# Fitting an antibody to an Hpt domain

Let's begin with the surface our binder covers: a patch of helices and connecting loops, acidic on one side and basic on the other, with hydrophobic side chains in between. It belongs to an Hpt domain-containing protein from Victivallis vadensis, and the binder is an antibody Fv.

Target sequence: MKSAILDHLRENFEITGDNAVMVLDTYCQTLERHVRELGAAINDEDILKIRAVTHSMMGCSSNVGAISILKRAGEINQAAHRRDLSAARRSYALLCEEVRNLD

Starting design: VH: QVQLVESGGGLIQPGGSLRLSCAVSGFGGEIRAMTWVRQAPGKGLEWVSVIKKSGSTGYADSVVGRFTISRDNSKNTLYLQMNSLRAEDTAVYYCASSPPGSPGSYFLAYWGQGTLVTVSS VL: DIQMTQSPSTLSASVGDRVTITCRASQSIEDLLAWYQQKPGKAPKLLIYDASKLQSGVPSRFSGSGSGTEFTLTISSLQPDDFATYYCQQTYESSRITFGQGTKVDIK

Predicted starting complex, target first:
């Protein structure tokens, strides 16, 4: 995933070298925070918070070309709109697996 | 089958402290979200504080910085630590909770009987 | 904060009357509204959740309707047991709960 993000930054924004590494590092830190916040919100059954966090994740992930994270955040967002916490939990588990495999 | 029982109310002088307790029984597992609601004599319901499963909390502006909600899961007990009490904190204090499995809907299906806190010189 | 405004503040009605109480939210809360009944010296009792869902054990003369910003509680035929104060609550914001100011129903 990280190499695909670096390719996206180079191909679409002409961001390379130290600047690309800084963007990637900032994204990963933000993603870790969002994943923690999302887990807490799902545990709390806090539909409004789930919607807000996943919306932010989709924006950040779209900007850096993190397509698999974008997909999972979108699934969780749609599940929250339906108030379907079982679907949100399943997609959250897949999201956590993908985040562990970033490297 | 779910029961909530408040205790710890009483008469206190302004500036004093009290700790309210809410004993919880009859849940088949987890306490979902626990809430304190108060009612001053002759007045309406006022939300005070909430604690959720994650430990996330919320406070009304009138009590933030003075009141602390907490929970001891080993004792199935909710607490409200009230410091720097004022006359306007005089009220019956209720604990209340939402039923499990009601996603995104924080209605209060279970209520305790209330405990009276009087703050007077 | 989401402001909840009830009307009327008080009303008088006779046994058998149809009673309607309104609750307005300062922003859309979808259908996430609850209604409570409170009698003097007692804790509030849940009547309606999710705007229109009747809580178990609540008489069928109670009903709720509405979505978005405007909601109603209706008692189709008022009984002596229905003399009470009624509150609405938005259940939309889990971290900043708000209630309406209450509606007292007195029997004429």
């Amino acid at each position: 995933m990280k190499s695909a993000i670096l390719d996206h930054l180079r191909e679409n924004f002409e961001i390379t070298g130290d600047n690309a590494v800084m963007v990637l590092d900032t994204y990963c830190q933000t993603l870790e925070r969002h994943v923690r916040e999302l887990g807490a919100a799902i545990n709390d059954e806090d539909i409004l918070k789930i919607r807000a966090v996943t919306h932010s994740m989709m924006g950040c992930s779209s900007n850096v070309g993190a397509i698999s994270i974008l997909k999972r955040a979108g699934e969780i967002n749609q599940a929250a709109h339906r108030r379907d916490l079982s679907a949100a939990r399943r997609s959250y588990a897949l999201l956590c697996e993908e985040v562990r495999n970033l490297d | 089958q779910v029961q909530l029982v408040e205790s710890g109310g009483g008469l206190i002088q302004p500036g004093g402290s009290l700790r309210l307790s809410c004993a919880v029984s009859g849940f088949g597992g987890e306490i979902r979200a626990m809430t304190w609601v108060r009612q001053a004599p002759g007045k309406g319901l006022e939300w005070v504080s909430v604690i959720k499963k994650s430990g996330s909390t919320g406070y009304a502006d009138s009590v933030v910085g003075r009141f602390t909600i907490s929970r001891d899961n080993s004792k199935n007990t909710l607490y409200l630590q009230m410091n720097s009490l004022r006359a306007e904190d005089t009220a019956v204090y209720y604990c209340a909770s939402s039923p499990p499995g009601s996603p995104g809907s924080y209605f209060l299906a279970y209520w305790g009987q209330g405990t009276l806190v009087t703050v007077s010189s | 904060d989401i402001q909840m405004t009830q009307s009327p503040s008080t009303l008088s009605a006779s046994v058998g009357d149809r009673v309607t109480i309104t609750c307005r939210a300062s922003q859309s809360i979808e259908d996430l509204l609850a209604w409570y009944q409170q009698k003097p010296g007692k804790a509030p009792k849940l009547l309606i959740y999710d705007a229109s869902k009747l809580q178990s054990g609540v008489p069928s003369r109670f009903s709720g309707s509405g979505s978005g910003t405007e909601f109603t509680l209706t008692i189709s035929s008022l009984q002596p047991d229905d003399f009470a104060t009624y509150y609405c609550q938005q259940t939309y914001e889990s971290s900043r709960i708000t209630f309406g100011q209450g509606t007292k129903v007195d029997i004429k």

Every structure here is computed, and every effect rests on a prediction of how well the interface fits, with nothing measured. H: and L: mark the antibody's heavy and light chains, each numbered sequentially, and residues without a prefix are the target's.

At the start, the heavy chain faces the acidic stretch of Asp44, Glu45 and Asp46 and also touches Leu85. The light chain meets Asp46, Leu48, Arg51 and Arg83. We build each candidate on the best design so far, which we call the template.

## 1. H:Y106R + L:D31E

H:Tyr106, in CDR-H3, hydrogen-bonds to the backbone of Asp44, and L:Asp31, in CDR-L1, forms a salt bridge with Arg83. If both changes are made, the binder is predicted to bind far worse.

The model no longer places the antibody with confidence, so we have no new contacts to read and cannot divide the blame. The starting design remains our template.

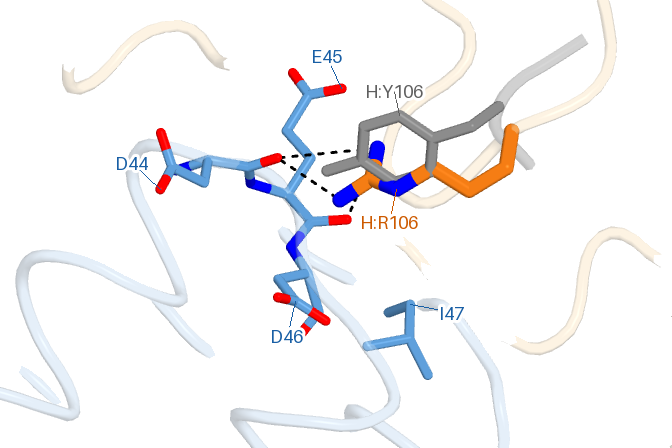
H:Y106R beside Asp44, Glu45, Asp46 and Ile47, with the old side chain gray, the new one orange and target residues blue. The close-ups each come from a single predicted structure, whose polar contacts are dashed; the description keeps to bonds found in a majority of the models.

## 2. H:K52R

H:Lys52, in CDR-H2, rests against Asp44 and forms a salt bridge with Asp46. When arginine is introduced, predicted binding declines.

Arginine still touches Asp44, but the bridge is gone. The charge is the same, so the likely problem is geometry: the broad guanidinium group may not fit where lysine's compact tip does. We keep lysine.

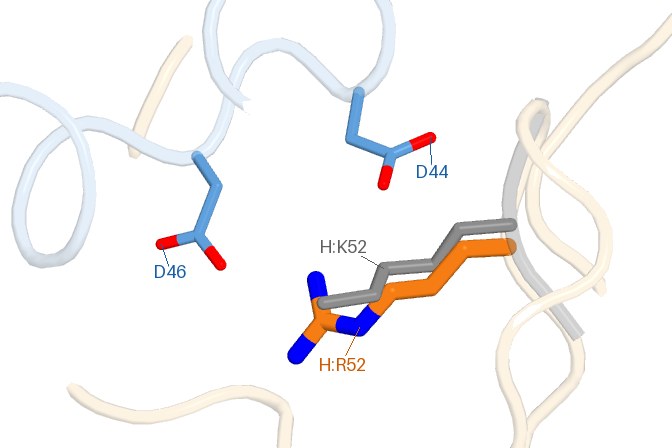
H:K52R with the target's Asp44 and Asp46.

## 3. H:P103R

H:Pro103, in CDR-H3, lies against Leu85. Set H:P103R against the template, and the predicted advantage goes to the variant.

The arginine packs against Arg83 and hydrogen-bonds to it through its own backbone. H:Gly104 loses its backbone bond to Glu45, and L:Asp31 its bridge to Arg83. Two positive charges side by side may surprise you, but arginines can stack, and the new contact plausibly outweighs the repulsion. This becomes the template.

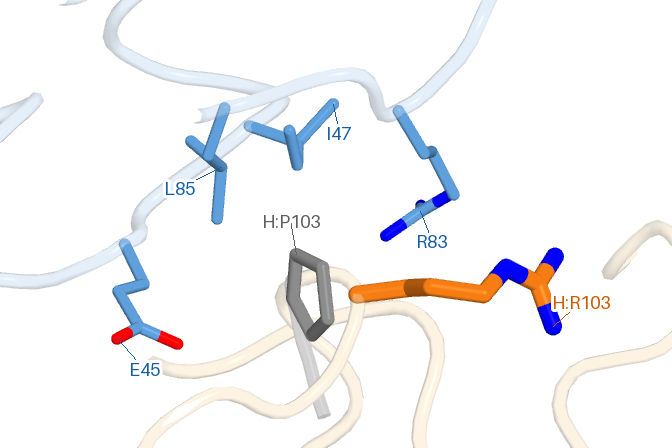
H:P103R among Glu45, Ile47, Arg83 and Leu85.

## 4. H:G101W + L:L32D

H:Gly101, in CDR-H3, only grazes Glu45, while L:Leu32, in CDR-L1, leans on Arg83. Together, these changes strongly disfavor binding in the prediction.

The tryptophan finds no lasting partner. The aspartate makes a salt bridge with Arg83, but H:Arg103 loses its hold on that same residue. Bulk may distort CDR-H3, or the acid may draw Arg83 away, and we cannot separate the two. Both changes are dropped.

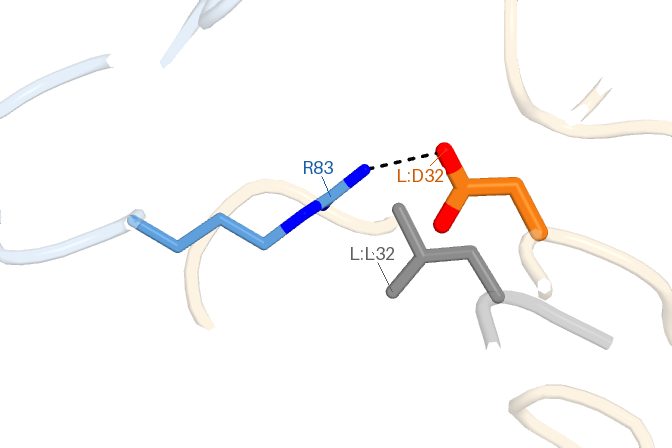
L:L32D next to the target's Arg83.

## 5. L:L32W

Here L:Leu32, which packs against Arg83, changes alone. If it becomes tryptophan, the binder is expected to bind worse.

The ring reaches both Ile47 and Arg83, and L:Asp31 and L:Asp50 now pair with Arg83. However, L:Glu30 loses its bridge to Arg83, and L:Ser94 its hydrogen bond to Asp46. The larger side chain probably rearranges an interface that leucine already suits, so leucine stays.

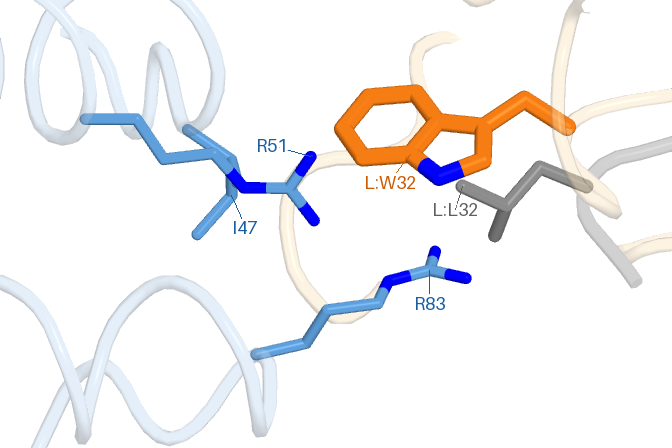
L:L32W with Ile47, Arg51 and Arg83.

## 6. H:R103L

H:Arg103 sits against Arg83, charge beside like charge, and bonds to it through the backbone. When leucine is introduced, predicted binding falls sharply.

Leucine still packs on Arg83, but the hydrogen bond disappears, as does the bridge from L:Glu30. New polar contacts to Glu45 do not compensate. Since arginine outperforms both proline and leucine, we can infer that its long, polar side chain helps position the loop. We keep it.

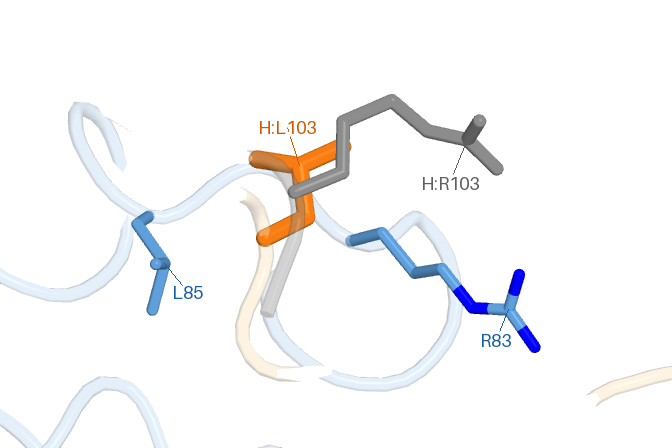
H:R103L near Arg83 and Leu85.

## 7. H:S102D + H:Y106F

Both positions are in CDR-H3, where H:Ser102 brushes Glu45 and H:Tyr106 hydrogen-bonds to the backbone of Asp44. Comparing this pair with the template, the computed advantage lies with the variant.

H:Asp102 packs against Leu85, bonds with it backbone to backbone, and hydrogen-bonds to Ser86, despite the nearby negative charge of Asp84. H:Phe106, lacking the hydroxyl, rests on Glu45. The new grip on Leu85 and Ser86 is an attractive explanation, though neither change is tested alone. We carry both forward.

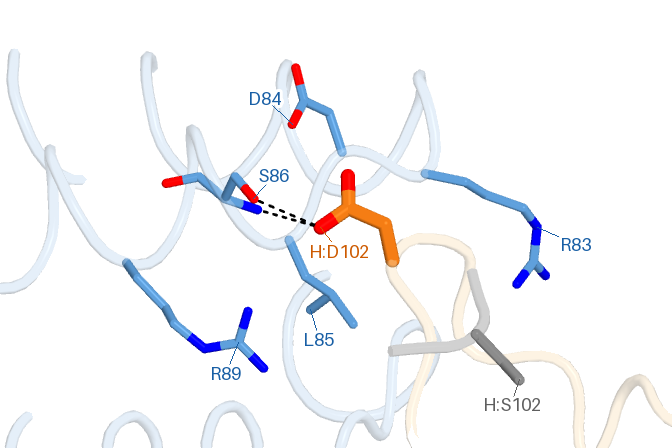
H:S102D with Arg83, Asp84, Leu85, Ser86 and Arg89, the old binder laid onto the new pose.

## 8. L:E93D

L:Glu93, in CDR-L3, makes only glancing contact with Leu48. Shortening it to aspartate favors binding in the prediction.

The aspartate packs against Leu48, perhaps because a shorter side chain lets the loop settle closer. Yet H:Arg32 loses a salt bridge to Glu45, H:Lys53 a hydrogen bond to Asn43, and L:Ser94 one to Asp46, so the contacts do not fully explain the gain. This is our new template.

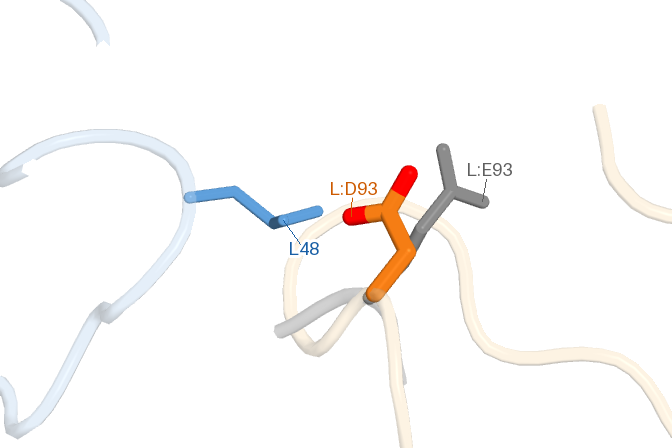
L:E93D beside the target's Leu48.

## 9. H:D102H + L:S94R

H:Asp102 holds Leu85 and Ser86, while L:Ser94, in CDR-L3, just skims Asp46. If both changes are made, the binder is predicted to bind worse.

L:Arg94 engages the acidic stretch, with backbone contacts on Asp44 and Glu45, packing on Glu45 and Asp46, and a salt bridge to Glu45. The histidine, however, lets go of Leu85 and Ser86 and merely brushes Glu45. That loss probably outweighs the additions, although the pairing leaves this uncertain. We take neither.

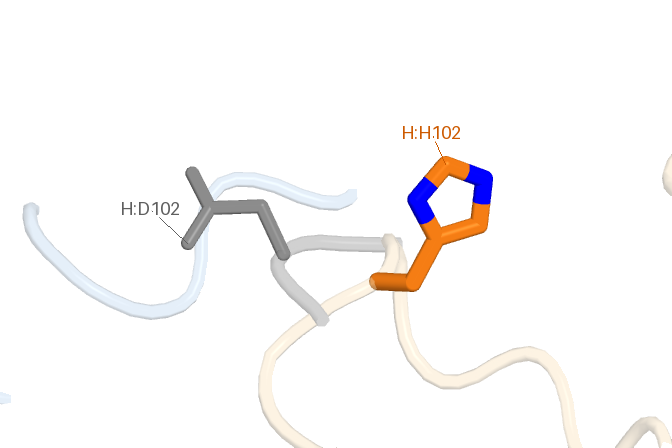
H:D102H, with the old binder laid onto the new pose and no target residue close enough to draw.

## 10. H:K53R

H:Lys53, in CDR-H2, packs against Asn43 and bonds to Asp44 through its backbone. When arginine is introduced, predicted binding holds steady.

Arginine keeps those contacts and adds a hydrogen bond to the backbone of Asn43 and a salt bridge to Glu45. It also approaches Arg89, whose positive charge may cancel the benefit. The template stands.

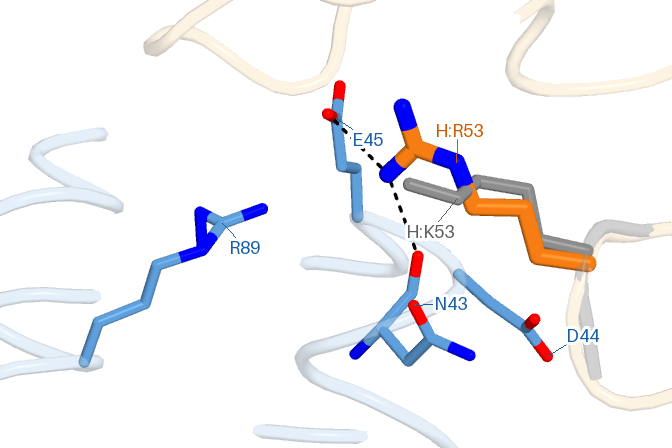
H:K53R among Asn43, Asp44, Glu45 and Arg89.

## 11. H:K53R + H:G101S

We again replace H:Lys53, the neighbor of Asn43 and Asp44, together with H:Gly101, whose backbone now hydrogen-bonds to Glu45. Against the template, the prediction is roughly a tie.

The arginine behaves as before, and serine preserves the backbone bond, which needs no particular side chain. H:Arg32 regains its bridge to Glu45 while H:Arg103 stops packing on Arg83, possibly an even trade. Neither change is kept.

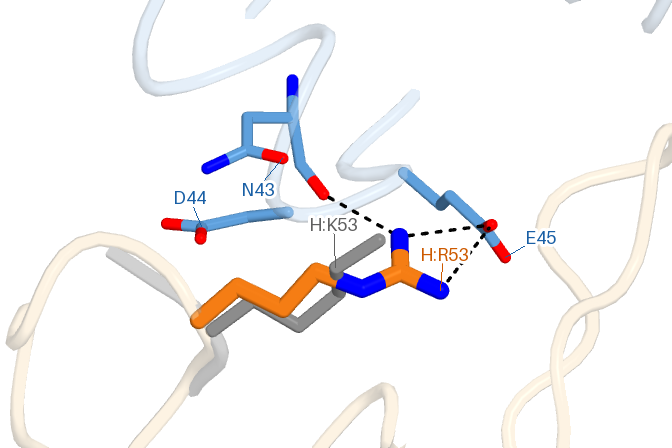
H:K53R with Asn43, Asp44 and Glu45.

## 12. H:G29S + H:A109N

Neither H:Gly29, in CDR-H1, nor H:Ala109, in CDR-H3, keeps contact with the target. These changes have a roughly neutral influence on predicted binding.

The new residues make no stable contact either, which probably explains it. Elsewhere, H:Arg32 engages Glu45 and L:Glu30 loses its bridge to Arg51. We leave the template alone.

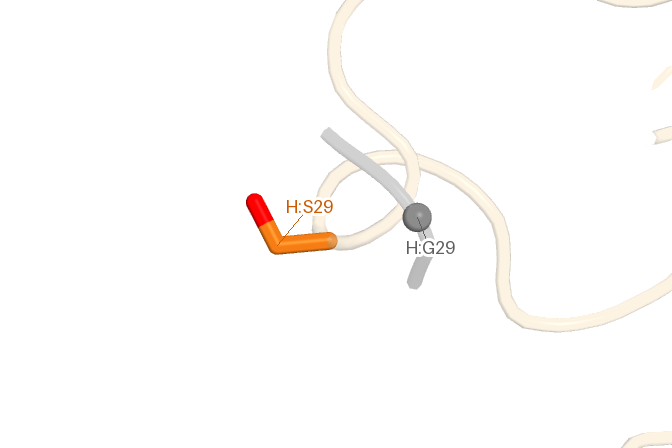
H:G29S, with the old binder laid onto the new pose and no target residue within drawing range.

## 13. H:G101S + L:S95R

H:Gly101 offers its backbone to Glu45, and L:Ser95, in CDR-L3, lightly touches Asp46. If both are replaced, the binder is expected to bind about equally well.

H:Ser101 keeps the backbone bond. L:Arg95 forms salt bridges with Asp44 and Asp46, but H:Lys52 loses its own to Asp46. One positive residue seems simply to take over from another, and we adopt neither change.

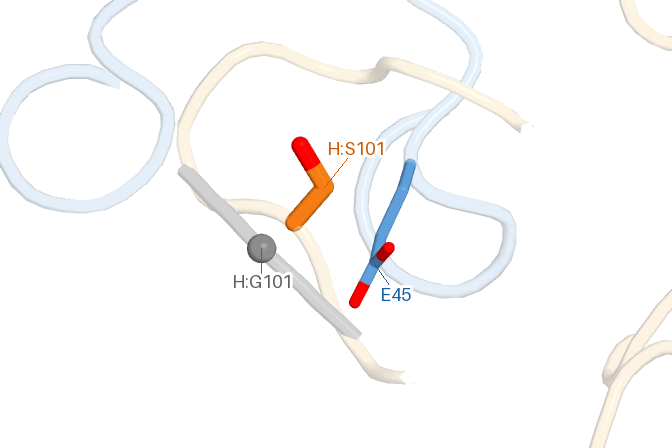
H:G101S beside the target's Glu45.

## 14. H:A109N

Now H:Ala109, which has no regular partner on the target, changes alone. When asparagine is introduced, computed binding stays about level.

Asparagine also stays out of the interface. The bridge from L:Glu30 to Arg51 again disappears at no evident cost, suggesting that it contributes little. Alanine remains.

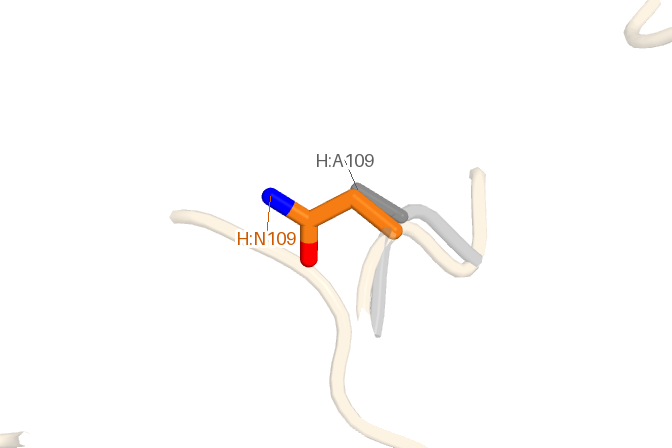
H:A109N, with no target residue near enough to show.

## 15. H:G28I + H:G101S

H:Gly28, in CDR-H1, makes no sustained contact, and H:Gly101 has its backbone bond to Glu45. This pair and the template come out about even in predicted binding.

Isoleucine finds nothing to pack against, so its hydrophobic surface presumably goes unused. Serine again preserves the bond, while H:Arg103 loses its packing on Arg83. The template is unchanged.

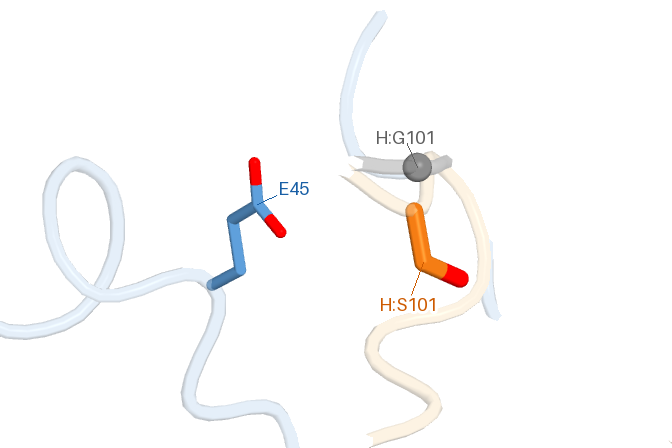
H:G101S with Glu45 of the target.

## 16. H:G104N

H:Gly104, in CDR-H3, lies just within reach of Glu45, Ile47, Arg83 and Leu85. Asparagine here strongly disfavors binding in the model.

The new side chain packs against Ile47 and Leu85, but H:Asp102 loses its hydrogen bonds to Leu85 and Ser86. Contacts gained with Asp44 and Glu45 do not rescue it. Glycine probably lets the loop lie close, in a space where a side chain pushes its neighbors off. Glycine stays.

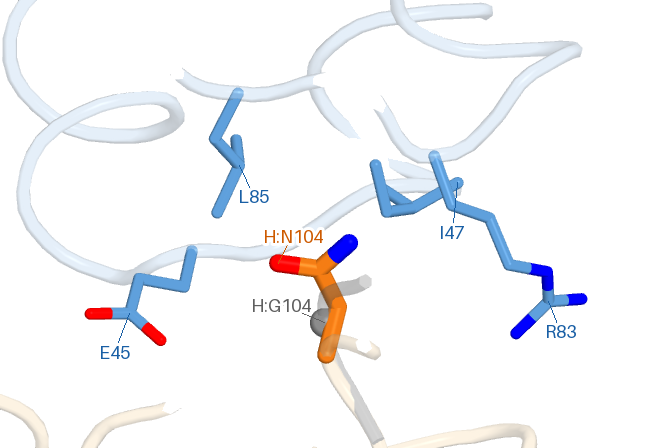
H:G104N surrounded by Glu45, Ile47, Arg83 and Leu85.

## 17. L:Y92V

L:Tyr92, in CDR-L3, packs against Leu48. If it becomes valine, the binder is predicted to bind about as well.

Valine still touches Leu48, although L:Glu30 loses its bridge to Arg51. A modest hydrophobic contact appears to be enough here. With no gain, we retain tyrosine.

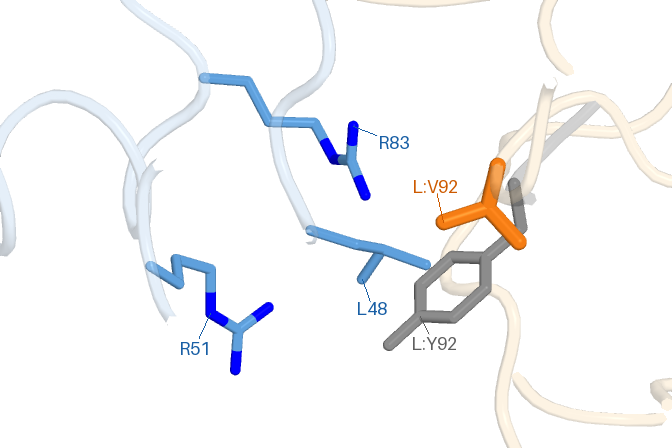
L:Y92V with Leu48, Arg51 and Arg83.

## What this target wants

The best design is candidate 8, carrying H:S102D + H:P103R + H:Y106F + L:E93D. It is predicted to bind far better than the start, with a confidently modelled interface.

Final design: VH: QVQLVESGGGLIQPGGSLRLSCAVSGFGGEIRAMTWVRQAPGKGLEWVSVIKKSGSTGYADSVVGRFTISRDNSKNTLYLQMNSLRAEDTAVYYCASSPPGDRGSFFLAYWGQGTLVTVSS VL: DIQMTQSPSTLSASVGDRVTITCRASQSIEDLLAWYQQKPGKAPKLLIYDASKLQSGVPSRFSGSGSGTEFTLTISSLQPDDFATYYCQQTYDSSRITFGQGTKVDIK

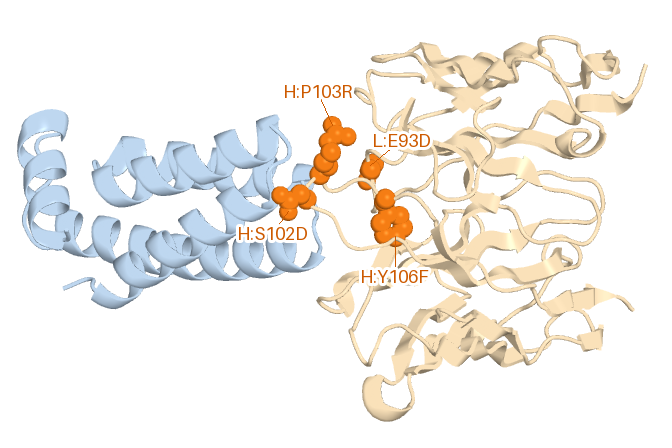
The final complex, with the target pale blue, the binder pale orange and the side chains that differ from the start as orange spheres.

The predictions favor a CDR-H3 that lies close along Arg83 to Ser86. That means arginine at H:103 against Arg83, glycine at H:104, and a short hydrogen-bond acceptor, aspartate, at H:102 to meet Ser86, an advantage seen only together with phenylalanine at H:106.

On the acidic side, they favor lysine at H:52 for Asp46, with H:Lys53 and H:Ser54 holding Asp44. H:53 also accepts arginine, and H:101 accepts glycine or serine. On the light chain, they favor leucine at L:32 beside Arg83, which L:Glu30 bridges, and aspartate at L:93 with tyrosine or valine at L:92 over Leu48.

The predictions argue against added bulk at H:104 or L:32, leucine at H:103, and arginine at H:52. They also give little reason to chase extra salt bridges, which repeatedly bring no net gain, especially when the change disturbs the hold of CDR-H3 on Arg83, Leu85 and Ser86.